Carboxymuconolactone decarboxylase from Actinomycetes poses a problem of mixed chemistry. At this largely helical site, acidic and basic side chains lie among small hydrophobic patches, so a binder must accommodate both charges while fitting closely against the surface.

Target: MTLTFPDHTTETAPAEAAPTLKRVAAAFGGTLPTAVARMAEAPQLLDAFLTTSRLFQGSTLTTLEQEVLILTVAVRNGCDVCIEMHAATLRRLGHADLEPALRADLPLDDARLAALQRFTHDVMDHTGAVPDALQNAFAAAGFTPRQALEVVLGVGAYTLSTYANRLTGA

Starting nanobody: QVQLVESGGGLVQPGGSLRLSCVASGFTASSYLANWFRQAPGKEREFVAGVRLSSGSTYYADSVKGRFTVSRDDAKNTVYLQMNSLKPEDTGVYYCKRRFYGRGRPLWGQGTQVTVSS

In silico complex, binder last:
Amino acid sequence: MTLTFPDHTTETAPAEAAPTLKRVAAAFGGTLPTAVARMAEAPQLLDAFLTTSRLFQGSTLTTLEQEVLILTVAVRNGCDVCIEMHAATLRRLGHADLEPALRADLPLDDARLAALQRFTHDVMDHTGAVPDALQNAFAAAGFTPRQALEVVLGVGAYTLSTYANRLTGA
Amino acid sequence: QVQLVESGGGLVQPGGSLRLSCVASGFTASSYLANWFRQAPGKEREFVAGVRLSSGSTYYADSVKGRFTVSRDDAKNTVYLQMNSLKPEDTGVYYCKRRFYGRGRPLWGQGTQVTVSS
């Protein structure tokens, strides 16, 4: 037996999710992305993801750095819908040239972006207990302790969405 | 536990062909990314070719584009590297690196030697 995850609407979802689903639908021209429609089965998960992703967008990492992190998580976690969504964002930002390396989980040519990719893996690989040498490499690339914790925020936020999308089949 | 085993390396003359295999054993978990790397003596390991198994997209280093082809047989948990028109510059140990759903870190095989010389 397997779980099923319906494509919720504002009418079928738990009542707690309806205001959030209405806001998301309005932002997407009246239709809900499948990922959001399925997350709405657990309103607290949907709210947690939207809140943490919004907070991450306000980090001191640049918009490009944020997308590099997100794609690193999405590729690592094998979330194809996440990869396509954020690759499209990368193209809109004018950075389509980075897409092949990110999709293949290869270091980017830019040293700062490559260090961000590496540290994003290090956080996940070590479950937060990143060895001093790897922390020092991140700092040497010009990142701050605040930005190290902002990586943790981004990993957390995009673990929620990549896991939910994989589980629900979105 | 999961292990990767590369095979198919050997000695070949310039212009020849080899087909490398990377077999995953130890469980039936889905692999979603497979990359081939190579390392020549005294050089750093370099990317050669790869495939994102979830989408089928393939990627090649410029130095091998048009000569090498990545393929797969999902029923055998195997990824292949077909190497045609081999050159002495292709000499090295070839490594398979794969990522699997449900694992945090990638797995590496032990490597297989490819030597291209007359």

Both chains are numbered sequentially, without an antibody numbering scheme. All structures and binding changes here are computed, and none has been confirmed by measurement. Mutations are always in the binder, and each variant is compared with the parent sequence, the best design so far.

## R52H, Y59K, R99L and Y101Q

Following R52H, Y59K, R99L and Y101Q, the target is predicted to be bound less well. In the parent, R52 and R99 form salt bridges with target D80 and D105, while Y59 rests against target P100, R103 and A104, and Y101 against target G78 and R166. The variant cannot be placed reliably, and no single mutation can be blamed.

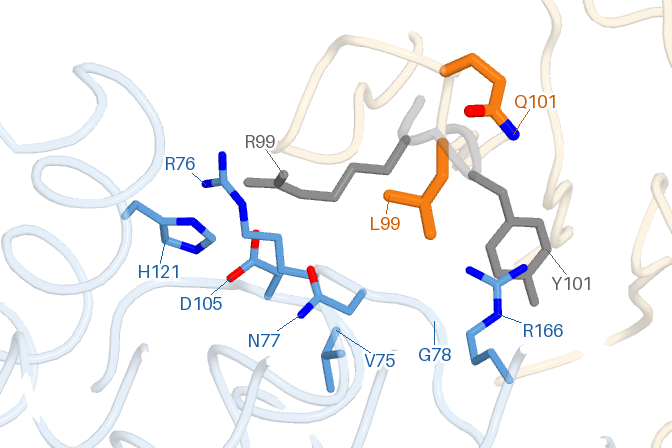
R99L and Y101Q near target R76, D105, H121 and R166, with old side chains gray, new ones orange and target residues blue. In every panel, a dashed line is a polar contact in that particular model; some don't hold up in repeat predictions, and the text doesn't count them.

## L53W

The binder with L53W is predicted to outbind the parent. Neither side chain at this CDR2 position touches the target consistently, and binder Y32 loses its contact with target G78, so the contacts do not explain the gain. W53 is carried forward.

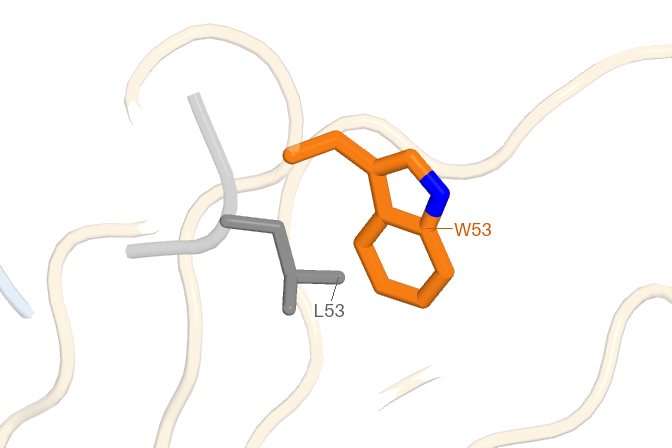
L53W, with no target residue close enough to be drawn.

## R52W

With R52W in place, predicted binding is far weaker. In CDR2, R52 pairs with target D80 and lies against I83, though it also sits near the positive target R103. Tryptophan yields no dependable pose, perhaps because its rigid, neutral ring cannot replace a flexible, charged side chain.

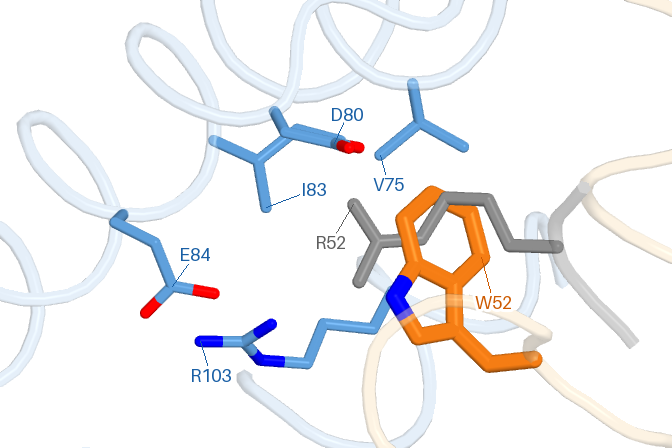
R52W beside target D80, I83 and R103.

## S54I

For S54I, the computed verdict is much worse binding. The hydroxyl of S54, also in CDR2, hydrogen-bonds to target D80, and the variant has no reliable pose. Isoleucine probably suits this spot poorly because it brings a greasy branch toward a carboxylate without offering a hydrogen bond.

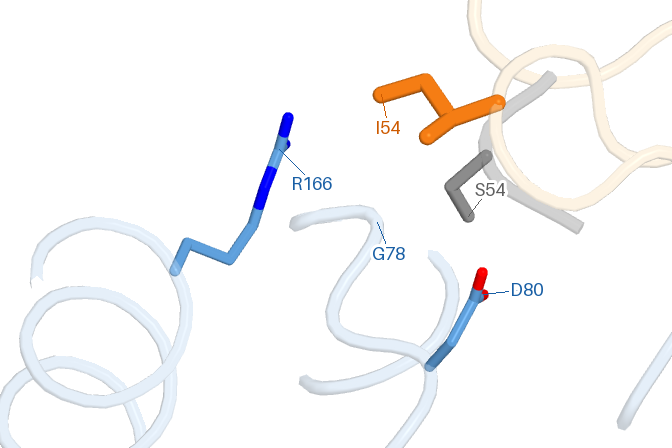
S54I near target G78, D80 and R166.

## R52T, R103I, G104L and R105G

Following R52T, R103I, G104L and R105G, the target is expected to be bound far less well. Besides R52, these replace a CDR3 stretch where binder R103 grazes target R76, the G104 backbone hydrogen-bonds to R76, and R105 meets target D125 and H126. The new pose is uncertain. Stripping arginines from a partly acidic interface may contribute, but the effects cannot be separated.

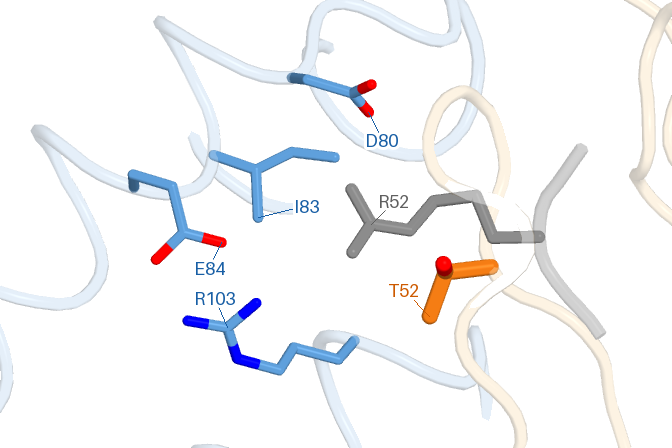
R52T near target D80, I83 and R103, with the variant laid onto the parent's pose.

## S30D, R52Y, Y101L and P106L

The binder with S30D, R52Y, Y101L and P106L is predicted to fall far short of the parent. S30 has no lasting target contact and P106 only brushes target D125. The likelier costs are the R52 salt bridge and the Y101 hydrogen bond to target R166, although no trustworthy pose emerges to check this.

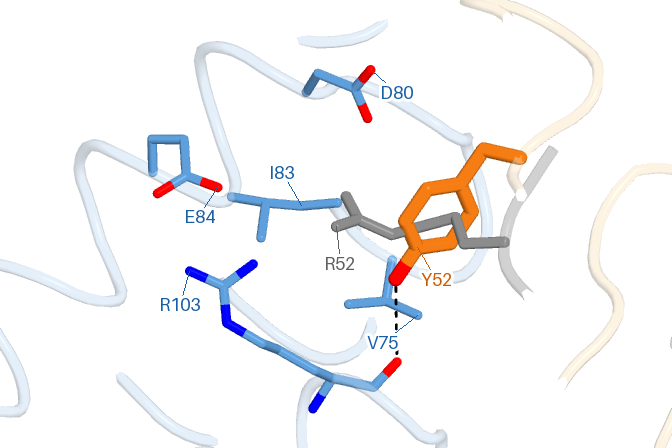
R52Y beside target D80, I83 and R103.

## R99L

With R99L alone, modelled binding is far weaker. In CDR3, R99 forms salt bridges with target D105 and D125 and hydrogen-bonds to H121. Leucine would remove possible repulsion from nearby target R76, yet it gives no reliable pose. The favorable polar contacts apparently outweigh that like-charge neighbor.

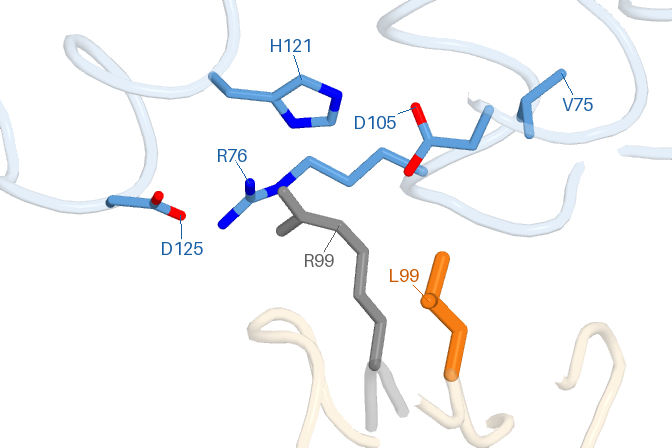
R99L among target R76, D105, H121 and D125.

## Y59G

For Y59G, the prediction is much worse binding. The CDR2 tyrosine lies against target R103 and A104, and the glycine variant cannot be positioned with confidence. Deleting the ring probably costs packing surface and may also loosen the binder's backbone.

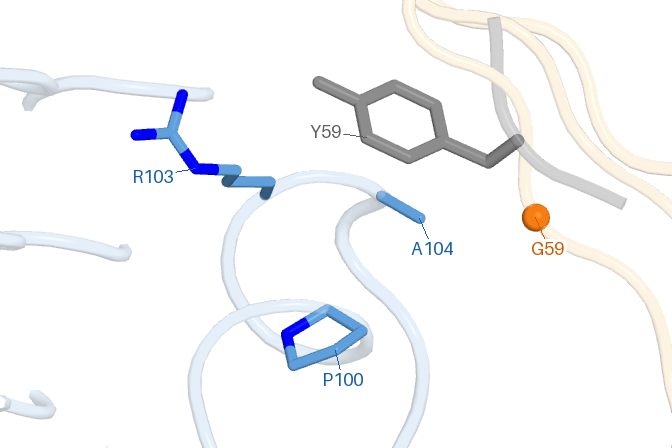
Y59G beside target P100, R103 and A104.

## L33I, Y59T, R99W and P106W

Following L33I, Y59T, R99W and P106W, the target is predicted to be held far more weakly. In the parent, L33 touches target D105 and P106 skims D125. The variant also gives up the Y59 ring and R99 charge, and its pose is unresolved. This agrees with the single mutations at 59 and 99, but says little about 33 or 106.

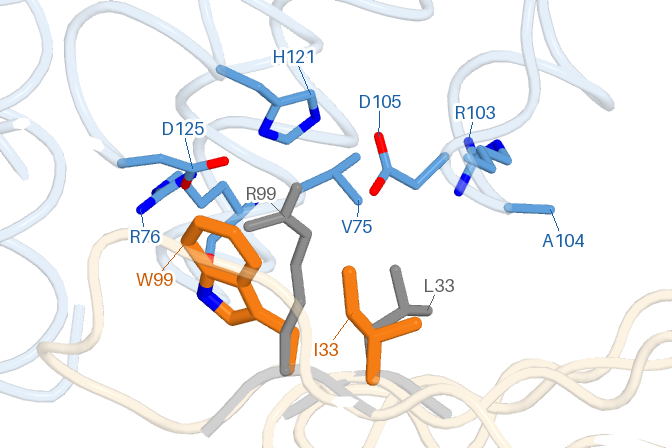
R99W and L33I near target A104, D105, H121 and D125, with the variant laid onto the parent's pose.

## Y32W

The binder with Y32W is predicted to underperform the parent. In CDR1, Y32 sits against target V75 and R76 and hydrogen-bonds to the R76 backbone. Tryptophan keeps the packing but loses that bond, and either the lost bond or the added bulk could be responsible.

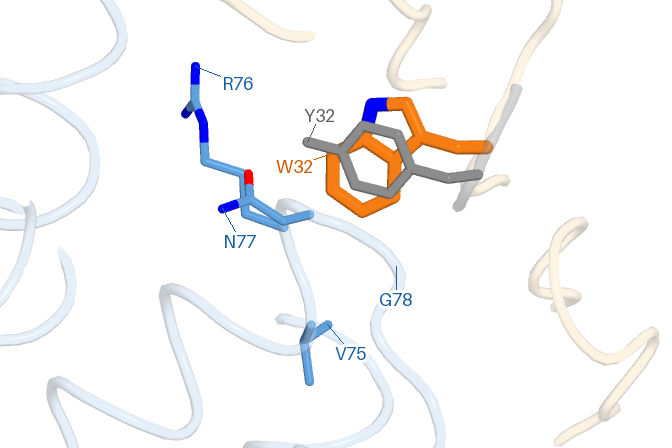
Y32W beside target V75, R76 and G78.

## G104S

With G104S in place, binding is expected to weaken. The CDR3 backbone hydrogen bond to target R76 disappears, and serine makes only glancing contact with target D125. It seems to disturb the loop's placement while adding little in return.

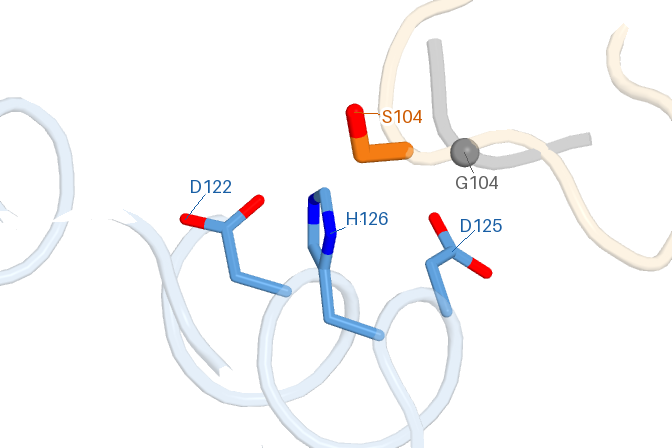
G104S near target D122, D125 and H126, with the parent laid onto the new pose.

## G104P

For G104P, the computed verdict is worse binding. Proline retains the backbone hydrogen bond to target R76, so the contacts leave this loss unexplained. Its ring may restrict the loop unfavorably.

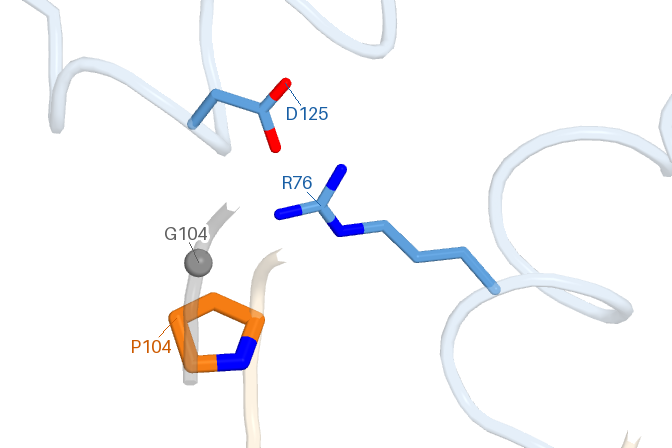
G104P near target R76 and D125.

## Y32V

Following Y32V, the target is predicted to be bound far better. Valine only brushes target V75, R76 and G78, and the hydrogen bond to the R76 backbone is gone. Elsewhere, however, binder F47 gains contact with target A104, and binder R99 with target R76. A smaller residue may let the whole binder seat better, which suggests that bulk was the trouble with tryptophan. V32 joins W53 in the parent.

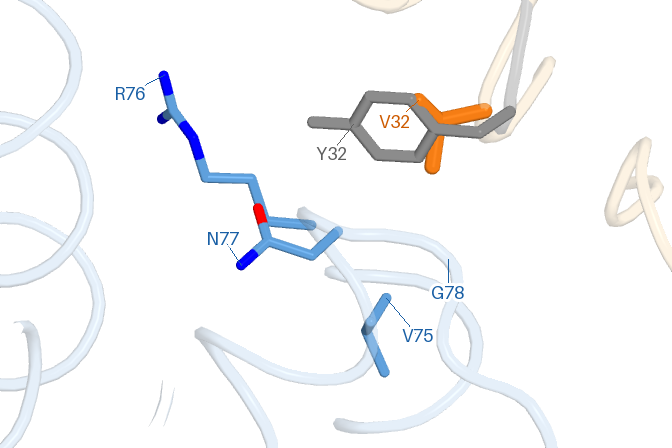
Y32V beside target V75, R76 and G78.

## A29G, V32P, G104N and R105K

The binder with A29G, V32P, G104N and R105K is predicted to outbind the parent. Position 29 still has no steady target contact, P32 settles against target R76, and K105 keeps the contact with target D125. N104 preserves the backbone bond to R76, lies against D125, and adds hydrogen bonds to the D125 backbone and target T127. Its amide may reach partners that serine and proline cannot, though no mutation here earns individual credit. All four are carried forward.

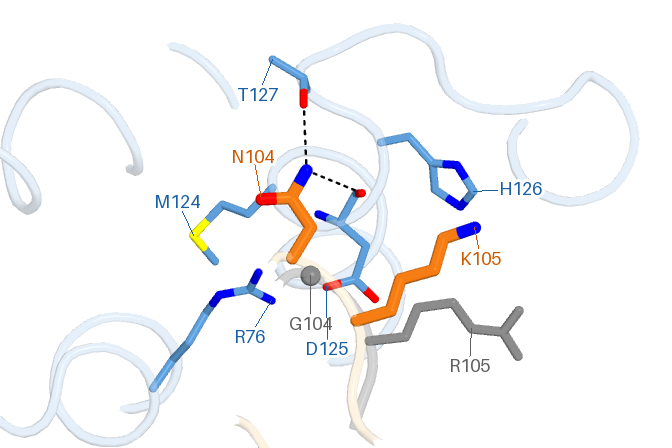
G104N and R105K near target R76, D125 and T127.

## P32L

With P32L in place, predicted binding is far weaker. Proline's contact with target R76 gives way to light touches on R76, N77, G78 and R166. Binder L33 and R52 gain contacts with target D105 and V75 respectively, but N104 loses its bond to target T127. The longer leucine may shift the binder, consistent with a preference for compact residues here.

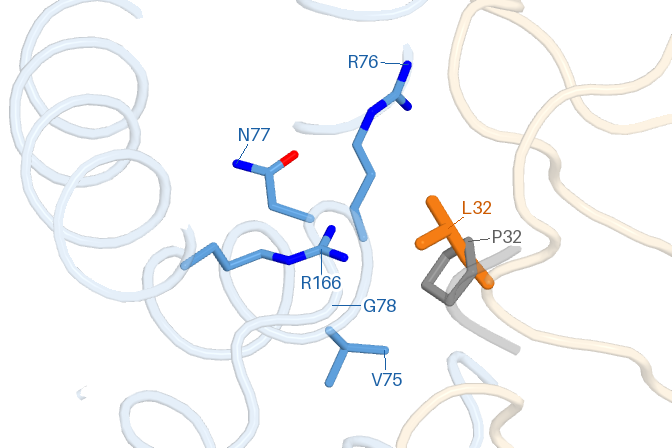
P32L near target R76, N77, G78 and R166.

## P32L, R52K, Y101F and N104Y

For P32L, R52K, Y101F and N104Y, the prediction is much worse binding, with no reliable pose. In this parent, R52 contacts only target I83, Y101 rests against target G78 and R166, and N104 supplies its hydrogen bonds. P32L is already costly alone, so the other mutations cannot be judged.

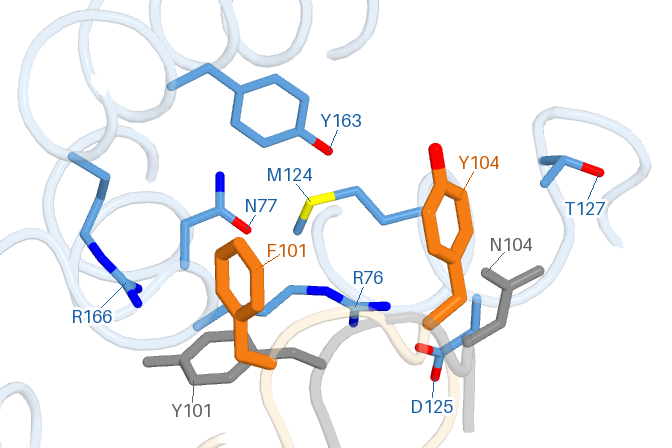
N104Y and Y101F near target R76, D125, T127 and R166.

## What this target wants

The best design carries A29G, Y32P, L53W, G104N and R105K. It has a confidently modelled interface and is predicted to bind far better than the starting nanobody.

Final sequence: QVQLVESGGGLVQPGGSLRLSCVASGFTGSSPLANWFRQAPGKEREFVAGVRWSSGSTYYADSVKGRFTVSRDDAKNTVYLQMNSLKPEDTGVYYCKRRFYGRNKPLWGQGTQVTVSS

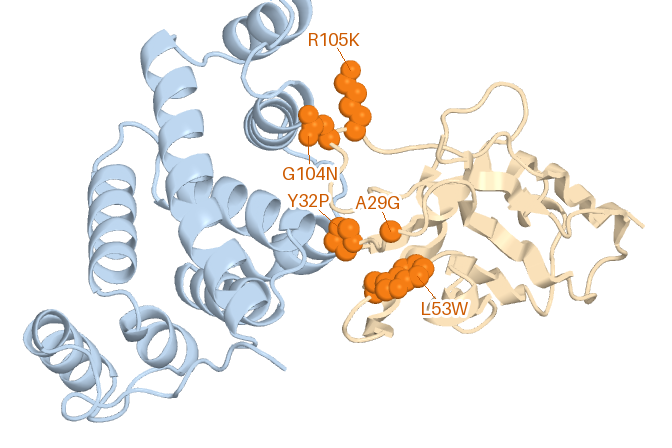
The final complex, with the target pale blue, the binder pale orange and side chains that differ from the start as orange spheres.

The predictions favor a binder with arginine at 99 for target D125 and H121, a small hydrogen-bonding residue at 54 for target D80, and tyrosine at 59 against target R103 and A104. They also favor keeping binder R52, although its salt bridge is absent from the final model. Binder F37 and F47 cover target L106, L33 and N35 meet target A104, and Y101 lies against target G78 and R166, but none of these is tested alone.

Beside target R76, the predictions favor compact valine or proline at binder position 32. Asparagine at 104 has support only in combination, and the benefit of W53 remains unexplained. They argue against leucine or aromatic rings at 32, serine or proline at 104, deleting the ring at 59, and trading the polar side chains at 52, 54 and 99 for hydrophobic ones.